# Antibody substitutions against a Streptomyces prevent-host-death protein

Target, prevent-host-death protein: MPISLRAAALRTALERAADEPARLLATPHGIRVYVTAPTDPAAWGRTIAALNSADGWGSTDSSGRTEVWAQIDDEVNP

Starting antibody Fv, each chain numbered sequentially: VH: QVQLVQSGAEVKKPGSSVKVSCKASGGSFTPNILNISWVRQAPGQGLEWMGGIIIIAGYTNYAQKFQGRVTITADESTSTAYMELSSLRSEDTAVYYCARGLSINTADVWGQGTTVTVSS VL: DIQMTQSPSSVSTSVGDRVTITCRASQDVPLSVAWYQQKPGKAPKLLIYDIDNLQSGVPSRFSGSGSGTDFTLTISTLQPEDFATYYCQQYRNFRWTFGGGTKVDIK

The predicted pose of the binder on its target:
């Protein structure tokens, strides 16, 4: 699935902040990007800045580890 | 297993400030994502979020209603979070709860509540 | 801040009844909705998070559903211990808003 420049930039920023690969989920309203939550305060500062650039963000622990997610709403989704 | 223990009840005059503490026991603030949020409940009223802190990052958010009057801090070395509310008025009379989550979304452990009464 | 409009404000009902409580958000809230139970003099108790995930130790008669702006808590077969006040909560962007509450009373 093609992603916007904004979503690609978010993915890169989150991967660099967390030092982990991001995983992407296509939703009916856009692309959601997940990374494992960092454990370092400086990494958290960078991660929060990236999260705040998105259209919405939150966290989940459904996998037994804490992840944060951010969503970029794509205007090409119906 | 983790418990949140809050400081005792307070009676305050209008215009003063109150600082409520919230100490975690049976666990630490780190290394997990741990948020502490502050929620108040006036007599006979519903729950009202005041703000919270993502402790490892020192990152705070405040409800618009309280922006400029509330300060939330945490001390990782003592596993204690604080909420300070300034310029008190009678409508600030409420029970003040702290709540924590291992993710920033949930409030699965709550403190016992701290009654703050504001009267002249 | 996102507003949560909860209805009804109260319901009078009997043990064994199905109870449905709704919340409407002032804007879209993907994934970020929870439900709490509160009894008099007690702190709230988390029941459901992320719209439809049951918190550990919560009976399966509780369920959550919804999407976008409309969310529902259902108690399929009300038990005597379920008489309480229920609150919805949104927590998008680490900014919480509670609904006004629904008091579930014995008829």

All structures and binding effects here are model predictions, and experiments might show otherwise.

## Step 1: heavy p.Ile54Glu + p.Tyr59His + p.Leu102Asn + p.Ser103Asn

Are these substitutions likely to reinforce the interaction? No, it is likely undermined severely. In the parent sequence, the best design so far, CDR-H2 Tyr59 rests on target Ile48, while Ile54 and CDR-H3 Leu102 and Ser103 only graze the target. The variant has no reliable placement, perhaps because it gives up nonpolar surface.

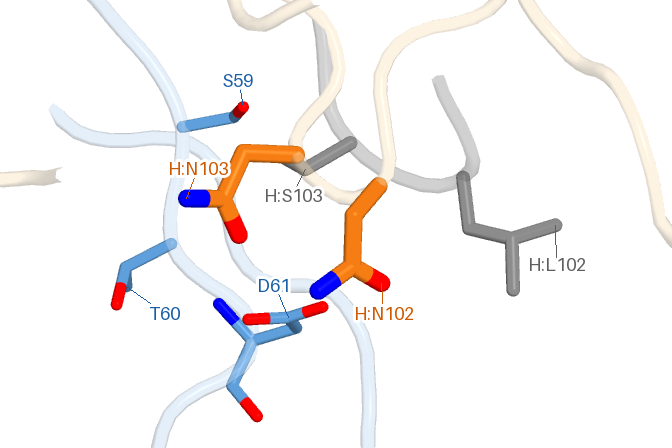
Heavy p.Ser103Asn + p.Leu102Asn, overlaid on the earlier pose near target Ser59, Thr60 and Asp61, with old side chains gray, new ones orange and target residues blue. Each close-up shows one of several predicted models, with close polar atoms joined by dashes; the text counts only contacts that most of the models share.

## Step 2: heavy p.Ile56Leu + p.Ala57Leu + light p.Asp50Tyr + p.Asn93Ile

I wonder, how do these substitutions affect recognition? Predicted recognition suffers badly, with no dependable pose. Heavy Ile56 and Ala57 originally meet target Trp44, light Asp50 brushes target Thr60, and light Asn93 hydrogen-bonds to target Trp57's backbone. Crowding at the target's helix or losing asparagine's polar side chain could be responsible.

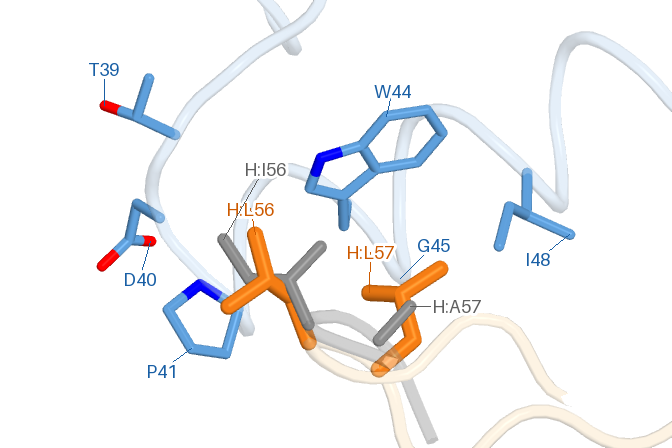
Heavy p.Ile56Leu + p.Ala57Leu, overlaid on the earlier pose near target Pro41, Trp44 and Ile48.

## Step 3: heavy p.Tyr59Ser + p.Ile104Pro + light p.Leu31Gly

Does this combination sacrifice binding strength? Yes, much predicted strength is sacrificed, and no convincing pose emerges. The side chains covering target Ile48 (heavy Tyr59) and Arg32 (light Leu31) shrink. Heavy Ile104 lies along the target's Trp57–Ser59 strand with a backbone hydrogen bond, which proline, lacking an amide hydrogen, may disrupt.

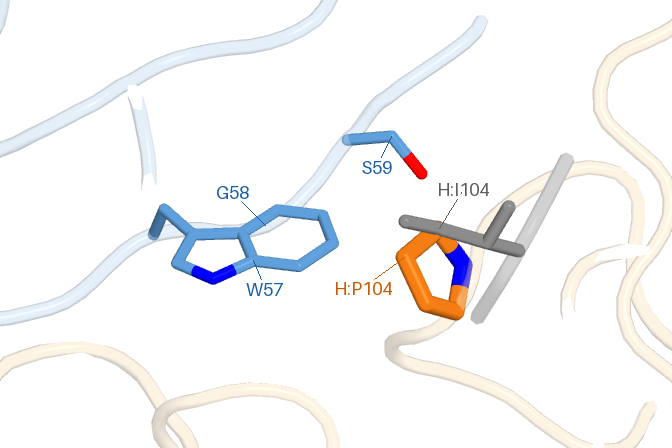
Heavy p.Ile104Pro near target Trp57, Gly58 and Ser59.

## Step 4: heavy p.Ile54Thr

Can you tell me whether this substitution damages the interface? Yes, binding likely suffers greatly. Ile54 makes only glancing contact with target Ile48 and Trp57, yet threonine leaves the pose uncertain. Those contacts hardly explain the loss; a nonpolar side chain may be needed here to support CDR-H2.

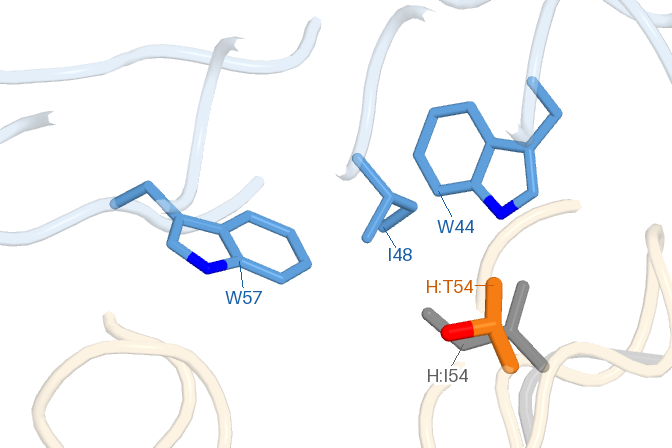
Heavy p.Ile54Thr near target Trp44, Ile48 and Trp57.

## Step 5: heavy p.Tyr59Ile

What does this substitution do to binding? It weakens predicted binding. Isoleucine scarcely reaches target Ile48, suggesting that tyrosine's long, flat ring matters. Heavy Ile104 also loses contacts along the target's strand, and new polar contacts elsewhere evidently do not compensate.

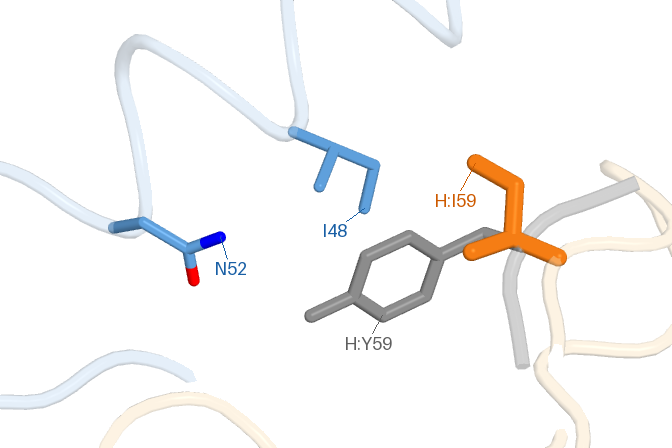
Heavy p.Tyr59Ile near target Ile48 and Asn52.

## Step 6: light p.Ile51Thr

True or false: this substitution costs some binding. False; predicted binding is retained at about the same level. Neither residue at this CDR-L2 position steadily contacts the target, and the parent sequence stays unchanged.

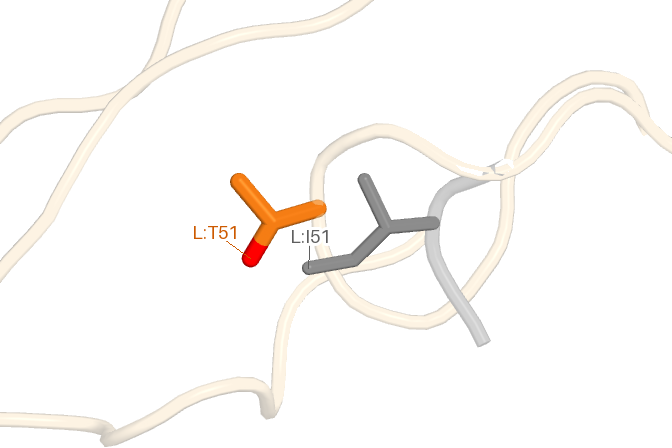
Light p.Ile51Thr, with no target residue close enough to draw.

## Step 7: heavy p.Ile33Gln + p.Asn105Leu + light p.Asn93Phe + p.Phe94Ile

Is this set likely to reinforce the interaction? No, it is likely undermined heavily, leaving no trustworthy pose. Heavy Ile33 has no steady contact, but heavy Asn105 hydrogen-bonds to target Ser59, and light Asn93 and Phe94 hold target Trp57. Nonpolar side chains cannot reproduce the asparagines' hydrogen bonding, a plausible cause.

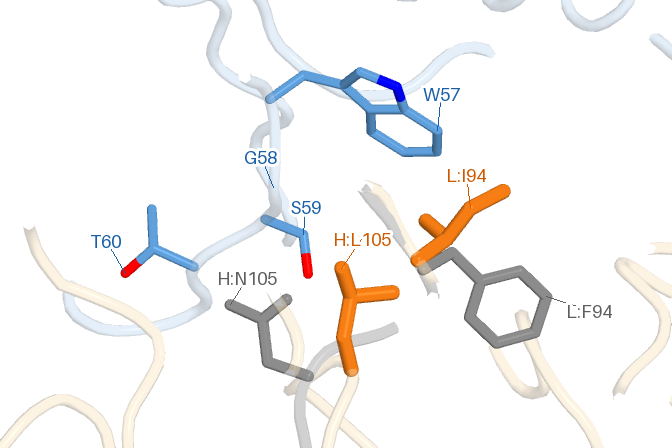
Heavy p.Asn105Leu + light p.Phe94Ile, overlaid on the earlier pose near target Trp57 to Thr60.

## Step 8: heavy p.Tyr59Gln + light p.Leu31Lys + p.Asn93Ile

Could you help me understand how these substitutions affect recognition? Modelled recognition suffers sharply, and placement becomes uncertain. The ring against target Ile48 and the amide against target Trp57 both disappear. Light Lys31 may also be repelled by target Arg32, which leucine originally touches.

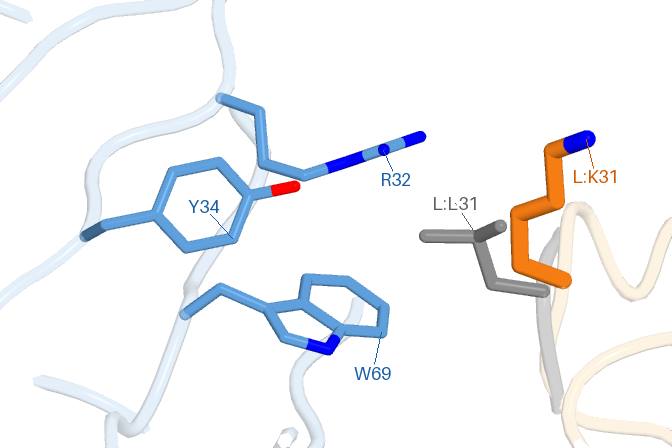
Light p.Leu31Lys, overlaid on the earlier pose near target Arg32, Tyr34 and Trp69.

## Step 9: heavy p.Ile56Asn + p.Ile104Val + p.Asn105Phe + light p.Asn93Met

Do these substitutions sacrifice strength? Yes, predicted strength is sacrificed. The pose shifts: heavy Phe105 covers target Trp57 to Ser59, and light Met93 meets target Ile48 and Asn52, but these positions no longer hydrogen-bond to the strand. Heavy Asn56 and Val104 make only faint contact. The new packing apparently cannot replace what is lost.

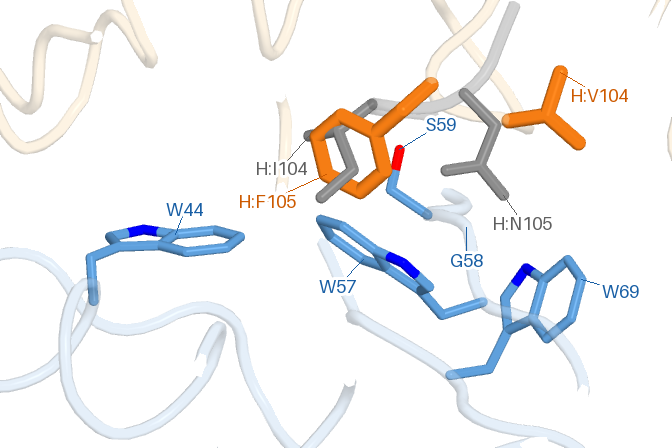
Heavy p.Asn105Phe + p.Ile104Val near target Trp57, Gly58 and Ser59, with the old binder overlaid on the new pose.

## Step 10: light p.Asp28Leu

Would you say this substitution damages the interface? No, it likely benefits binding, and it enters the parent sequence. In CDR-L1, Asp28 has no steady partner, whereas leucine rests against target His29, and neighbouring light Pro30 now meets target Gln71. Nonpolar surface seems to extend the interface, and removing a negative charge near target Asp73 may help.

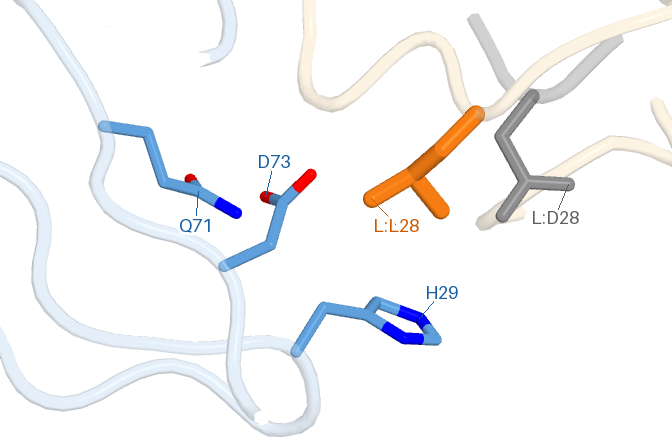
Light p.Asp28Leu near target His29, Gln71 and Asp73.

## Step 11: heavy p.Ser103Pro + light p.Ser32Glu + p.Arg92Tyr

What do these substitutions do to binding? They strengthen predicted binding and are carried forward. Both serines only skim the target. Now heavy Pro103 meets target Asp61 and Thr66, with a backbone hydrogen bond to target Thr60, while light Glu32 forms a salt bridge with target Arg32. In CDR-L3, Tyr92 keeps arginine's contact with target Gly56 and adds Trp69 and Gln71. Loop stiffening, charge pairing and aromatic packing may all contribute.

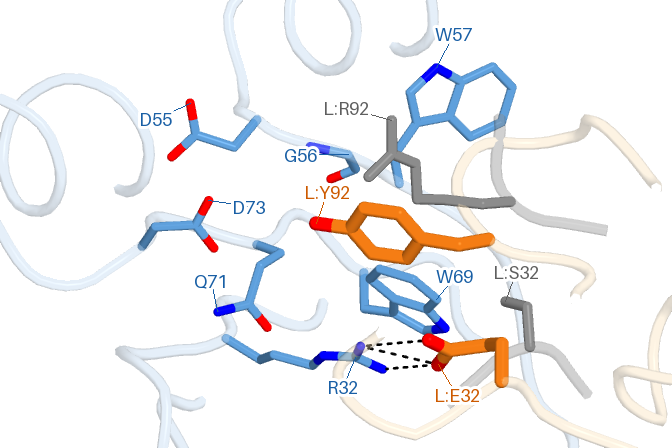
Light p.Arg92Tyr + p.Ser32Glu near target Arg32, Gly56, Trp69 and Gln71.

## Step 12: heavy p.Ala57Pro + p.Gly58Asp + p.Pro103Ile + light p.Glu32Ser

True or false: this combination costs some binding. True, much predicted binding is lost. Light Ser32 gives up the salt bridge, and heavy Ile103 lacks proline's backbone bond to target Thr60. The pose shifts, with heavy Pro57 meeting target Gly45 and Ile48 instead of Trp44. Heavy Asp58 has no steady contact.

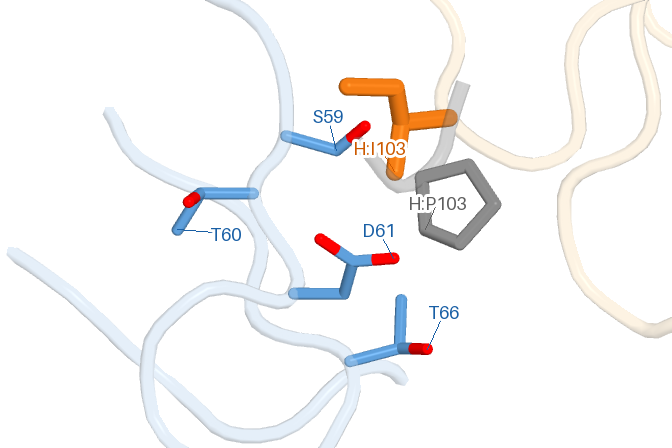
Heavy p.Pro103Ile near target Ser59, Thr60, Asp61 and Thr66.

## Step 13: heavy p.Pro103Gly + p.Ile104Leu + light p.Tyr92Glu + p.Asn93Gln

Are these substitutions likely to reinforce the interaction? No, it is likely undermined greatly. Heavy Leu104 and light Gln93 engage the target's strand, but flexible heavy Gly103 makes only faint contact. Light Glu92 loses tyrosine's packing against target Trp69 and Gln71, and its charge may sit poorly near target Asp55 and Asp73.

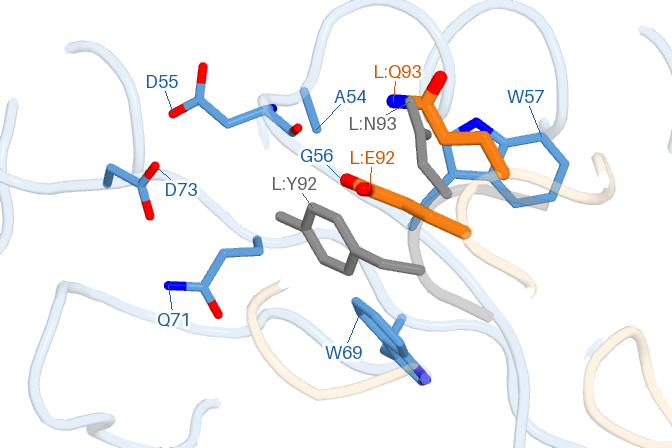
Light p.Tyr92Glu + p.Asn93Gln near target Asp55, Trp57, Trp69 and Asp73.

## Step 14: heavy p.Pro31Asp + p.Asn32Gly + p.Gly58Asp + p.Ala107Met

I wonder, what is this set's effect on recognition? Predicted recognition improves, and all four join the parent sequence. None steadily touches the target before or after, so the effect appears indirect. The loops may settle differently, since heavy Ile33 gains target Trp44 and Thr66, and heavy Ala57 gains target Ile48.

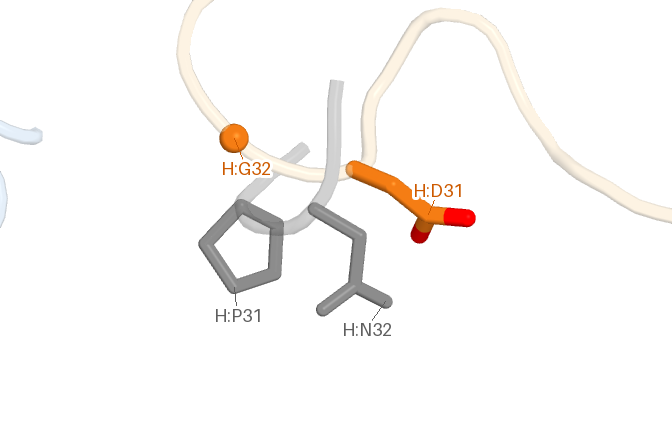
Heavy p.Pro31Asp + p.Asn32Gly, with no target residue close enough to draw.

## Step 15: heavy p.Pro103Ser + light p.Leu28Asp + p.Glu32Ser + p.Tyr92Arg

Does this combination sacrifice strength? Yes, predicted strength falls steeply. Reversing steps 10 and 11 removes the salt bridge to target Arg32 and thins the packing at target His29, Trp69 and Ser59 to Asp61. Light Arg92 pairs with target Asp73, but apparently cannot make up the difference.

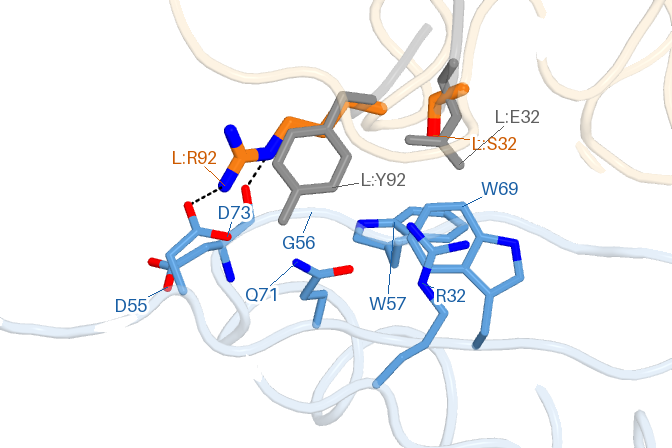
Light p.Tyr92Arg + p.Glu32Ser near target Arg32, Trp69 and Asp73.

## Step 16: light p.Leu28Asp + p.Glu32Thr + p.Val33Leu + p.Tyr92Arg

Can you tell me whether this set damages the interface? Yes, binding likely suffers badly, even with heavy Pro103 retained. Light Thr32 touches target Trp69 without the salt bridge, Arg92 loses target Trp69 and Gln71, and neither Asp28 nor Leu33 has a steady partner. The light chain's contacts thus seem important in their own right.

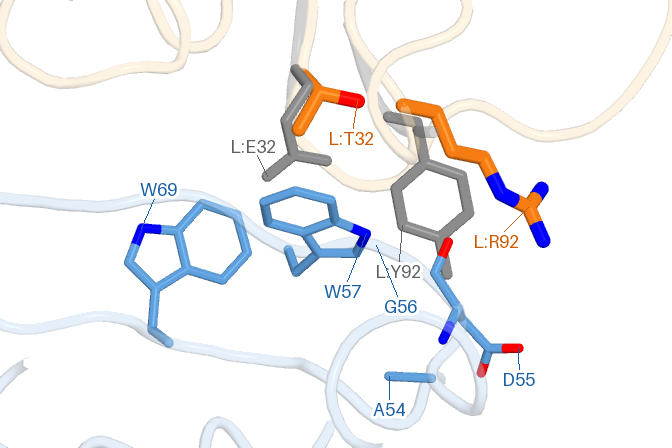
Light p.Tyr92Arg + p.Glu32Thr near target Asp55, Gly56 and Trp69, with the old binder overlaid on the new pose.

## Step 17: heavy p.Ile33Val + p.Asn35Ser + light p.Leu31Asp + p.Ile51Ala

What do these substitutions do to binding? They strengthen modelled binding and are kept. Heavy Val33 in CDR-H1 still meets target Trp44 and Thr66, though not Ala37, and the other three make no steady contact. Light framework Ser67 gains a hydrogen bond to target His29, but the contacts explain the gain only partly.

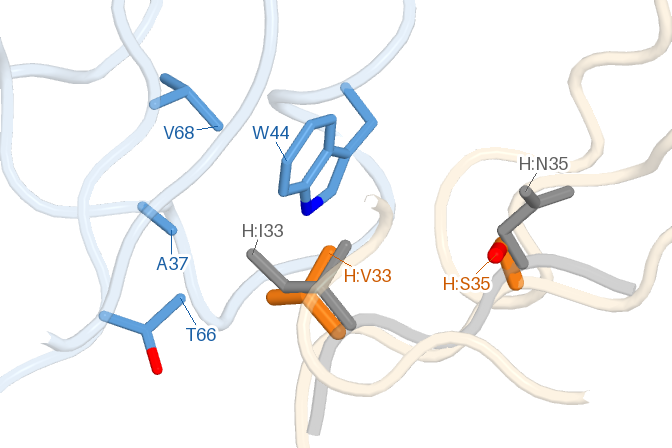
Heavy p.Ile33Val + p.Asn35Ser near target Ala37, Trp44, Thr66 and Val68.

## Step 18: heavy p.Asn105Gln + light p.Leu28Gln + p.Glu32Met + p.Tyr92Leu

True or false: this set costs some binding. True, predicted binding declines. Heavy Gln105 still hydrogen-bonds to target Ser59, and light Gln28 trades packing for a hydrogen bond to target His29. Light Asp31 takes over the salt bridge that Met32 cannot form. Light Leu92, however, keeps only target Gly56, making the lost tyrosine a leading suspect.

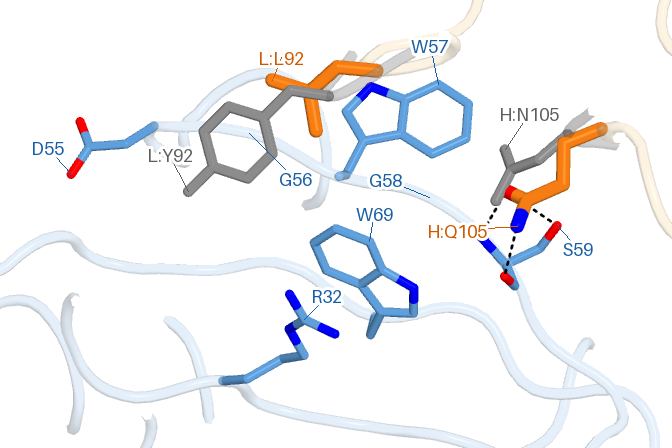
Light p.Tyr92Leu + heavy p.Asn105Gln near target Gly56, Ser59 and Trp69.

## What the predictions favor

The best design comes from step 17, also carries steps 10, 11 and 14, and is predicted to bind far better than the start.

Final sequence: VH: QVQLVQSGAEVKKPGSSVKVSCKASGGSFTDGVLSISWVRQAPGQGLEWMGGIIIIADYTNYAQKFQGRVTITADESTSTAYMELSSLRSEDTAVYYCARGLPINTMDVWGQGTTVTVSS VL: DIQMTQSPSSVSTSVGDRVTITCRASQLVPDEVAWYQQKPGKAPKLLIYDADNLQSGVPSRFSGSGSGTDFTLTISTLQPEDFATYYCQQYYNFRWTFGGGTKVDIK

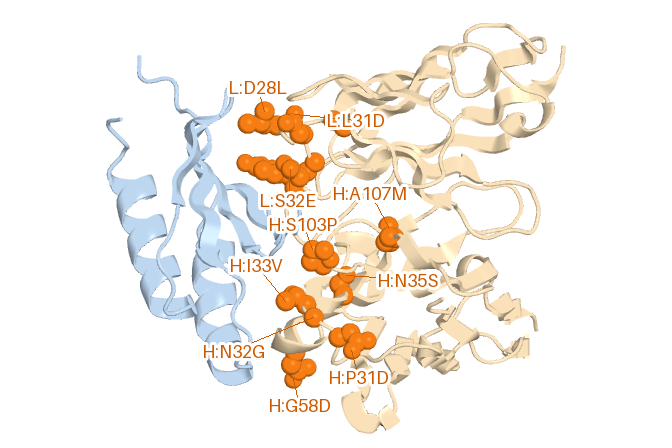
The final complex, with the target pale blue, the binder pale orange and side chains that differ from the start as orange spheres.

Around the target's Trp44–Ile48 helix, the predictions favor nonpolar heavy Val33, Ile54, Ile56 and Ala57, plus Tyr59, which also hydrogen-bonds to target Asn52. Along the target's Trp57–Asp61 stretch, they favor rigid heavy Pro103, backbone bonding from heavy Ile104, polar heavy Asn105 and aromatic light Phe94. In the light chain, they also favor nonpolar Leu28 against target His29, acidic Glu32 opposite target Arg32, and Tyr92, whose ring covers target Trp69 and whose hydroxyl can reach Gln71 and Asp73.

They disfavor polar residues at heavy 54, losing either key tyrosine, removing light Glu32's charge, and nonpolar replacements for heavy Asn105 or light Asn93. Only the preferences at heavy 54, heavy 59 and light 28 rest on single substitutions; the others are inferred from combinations and contacts.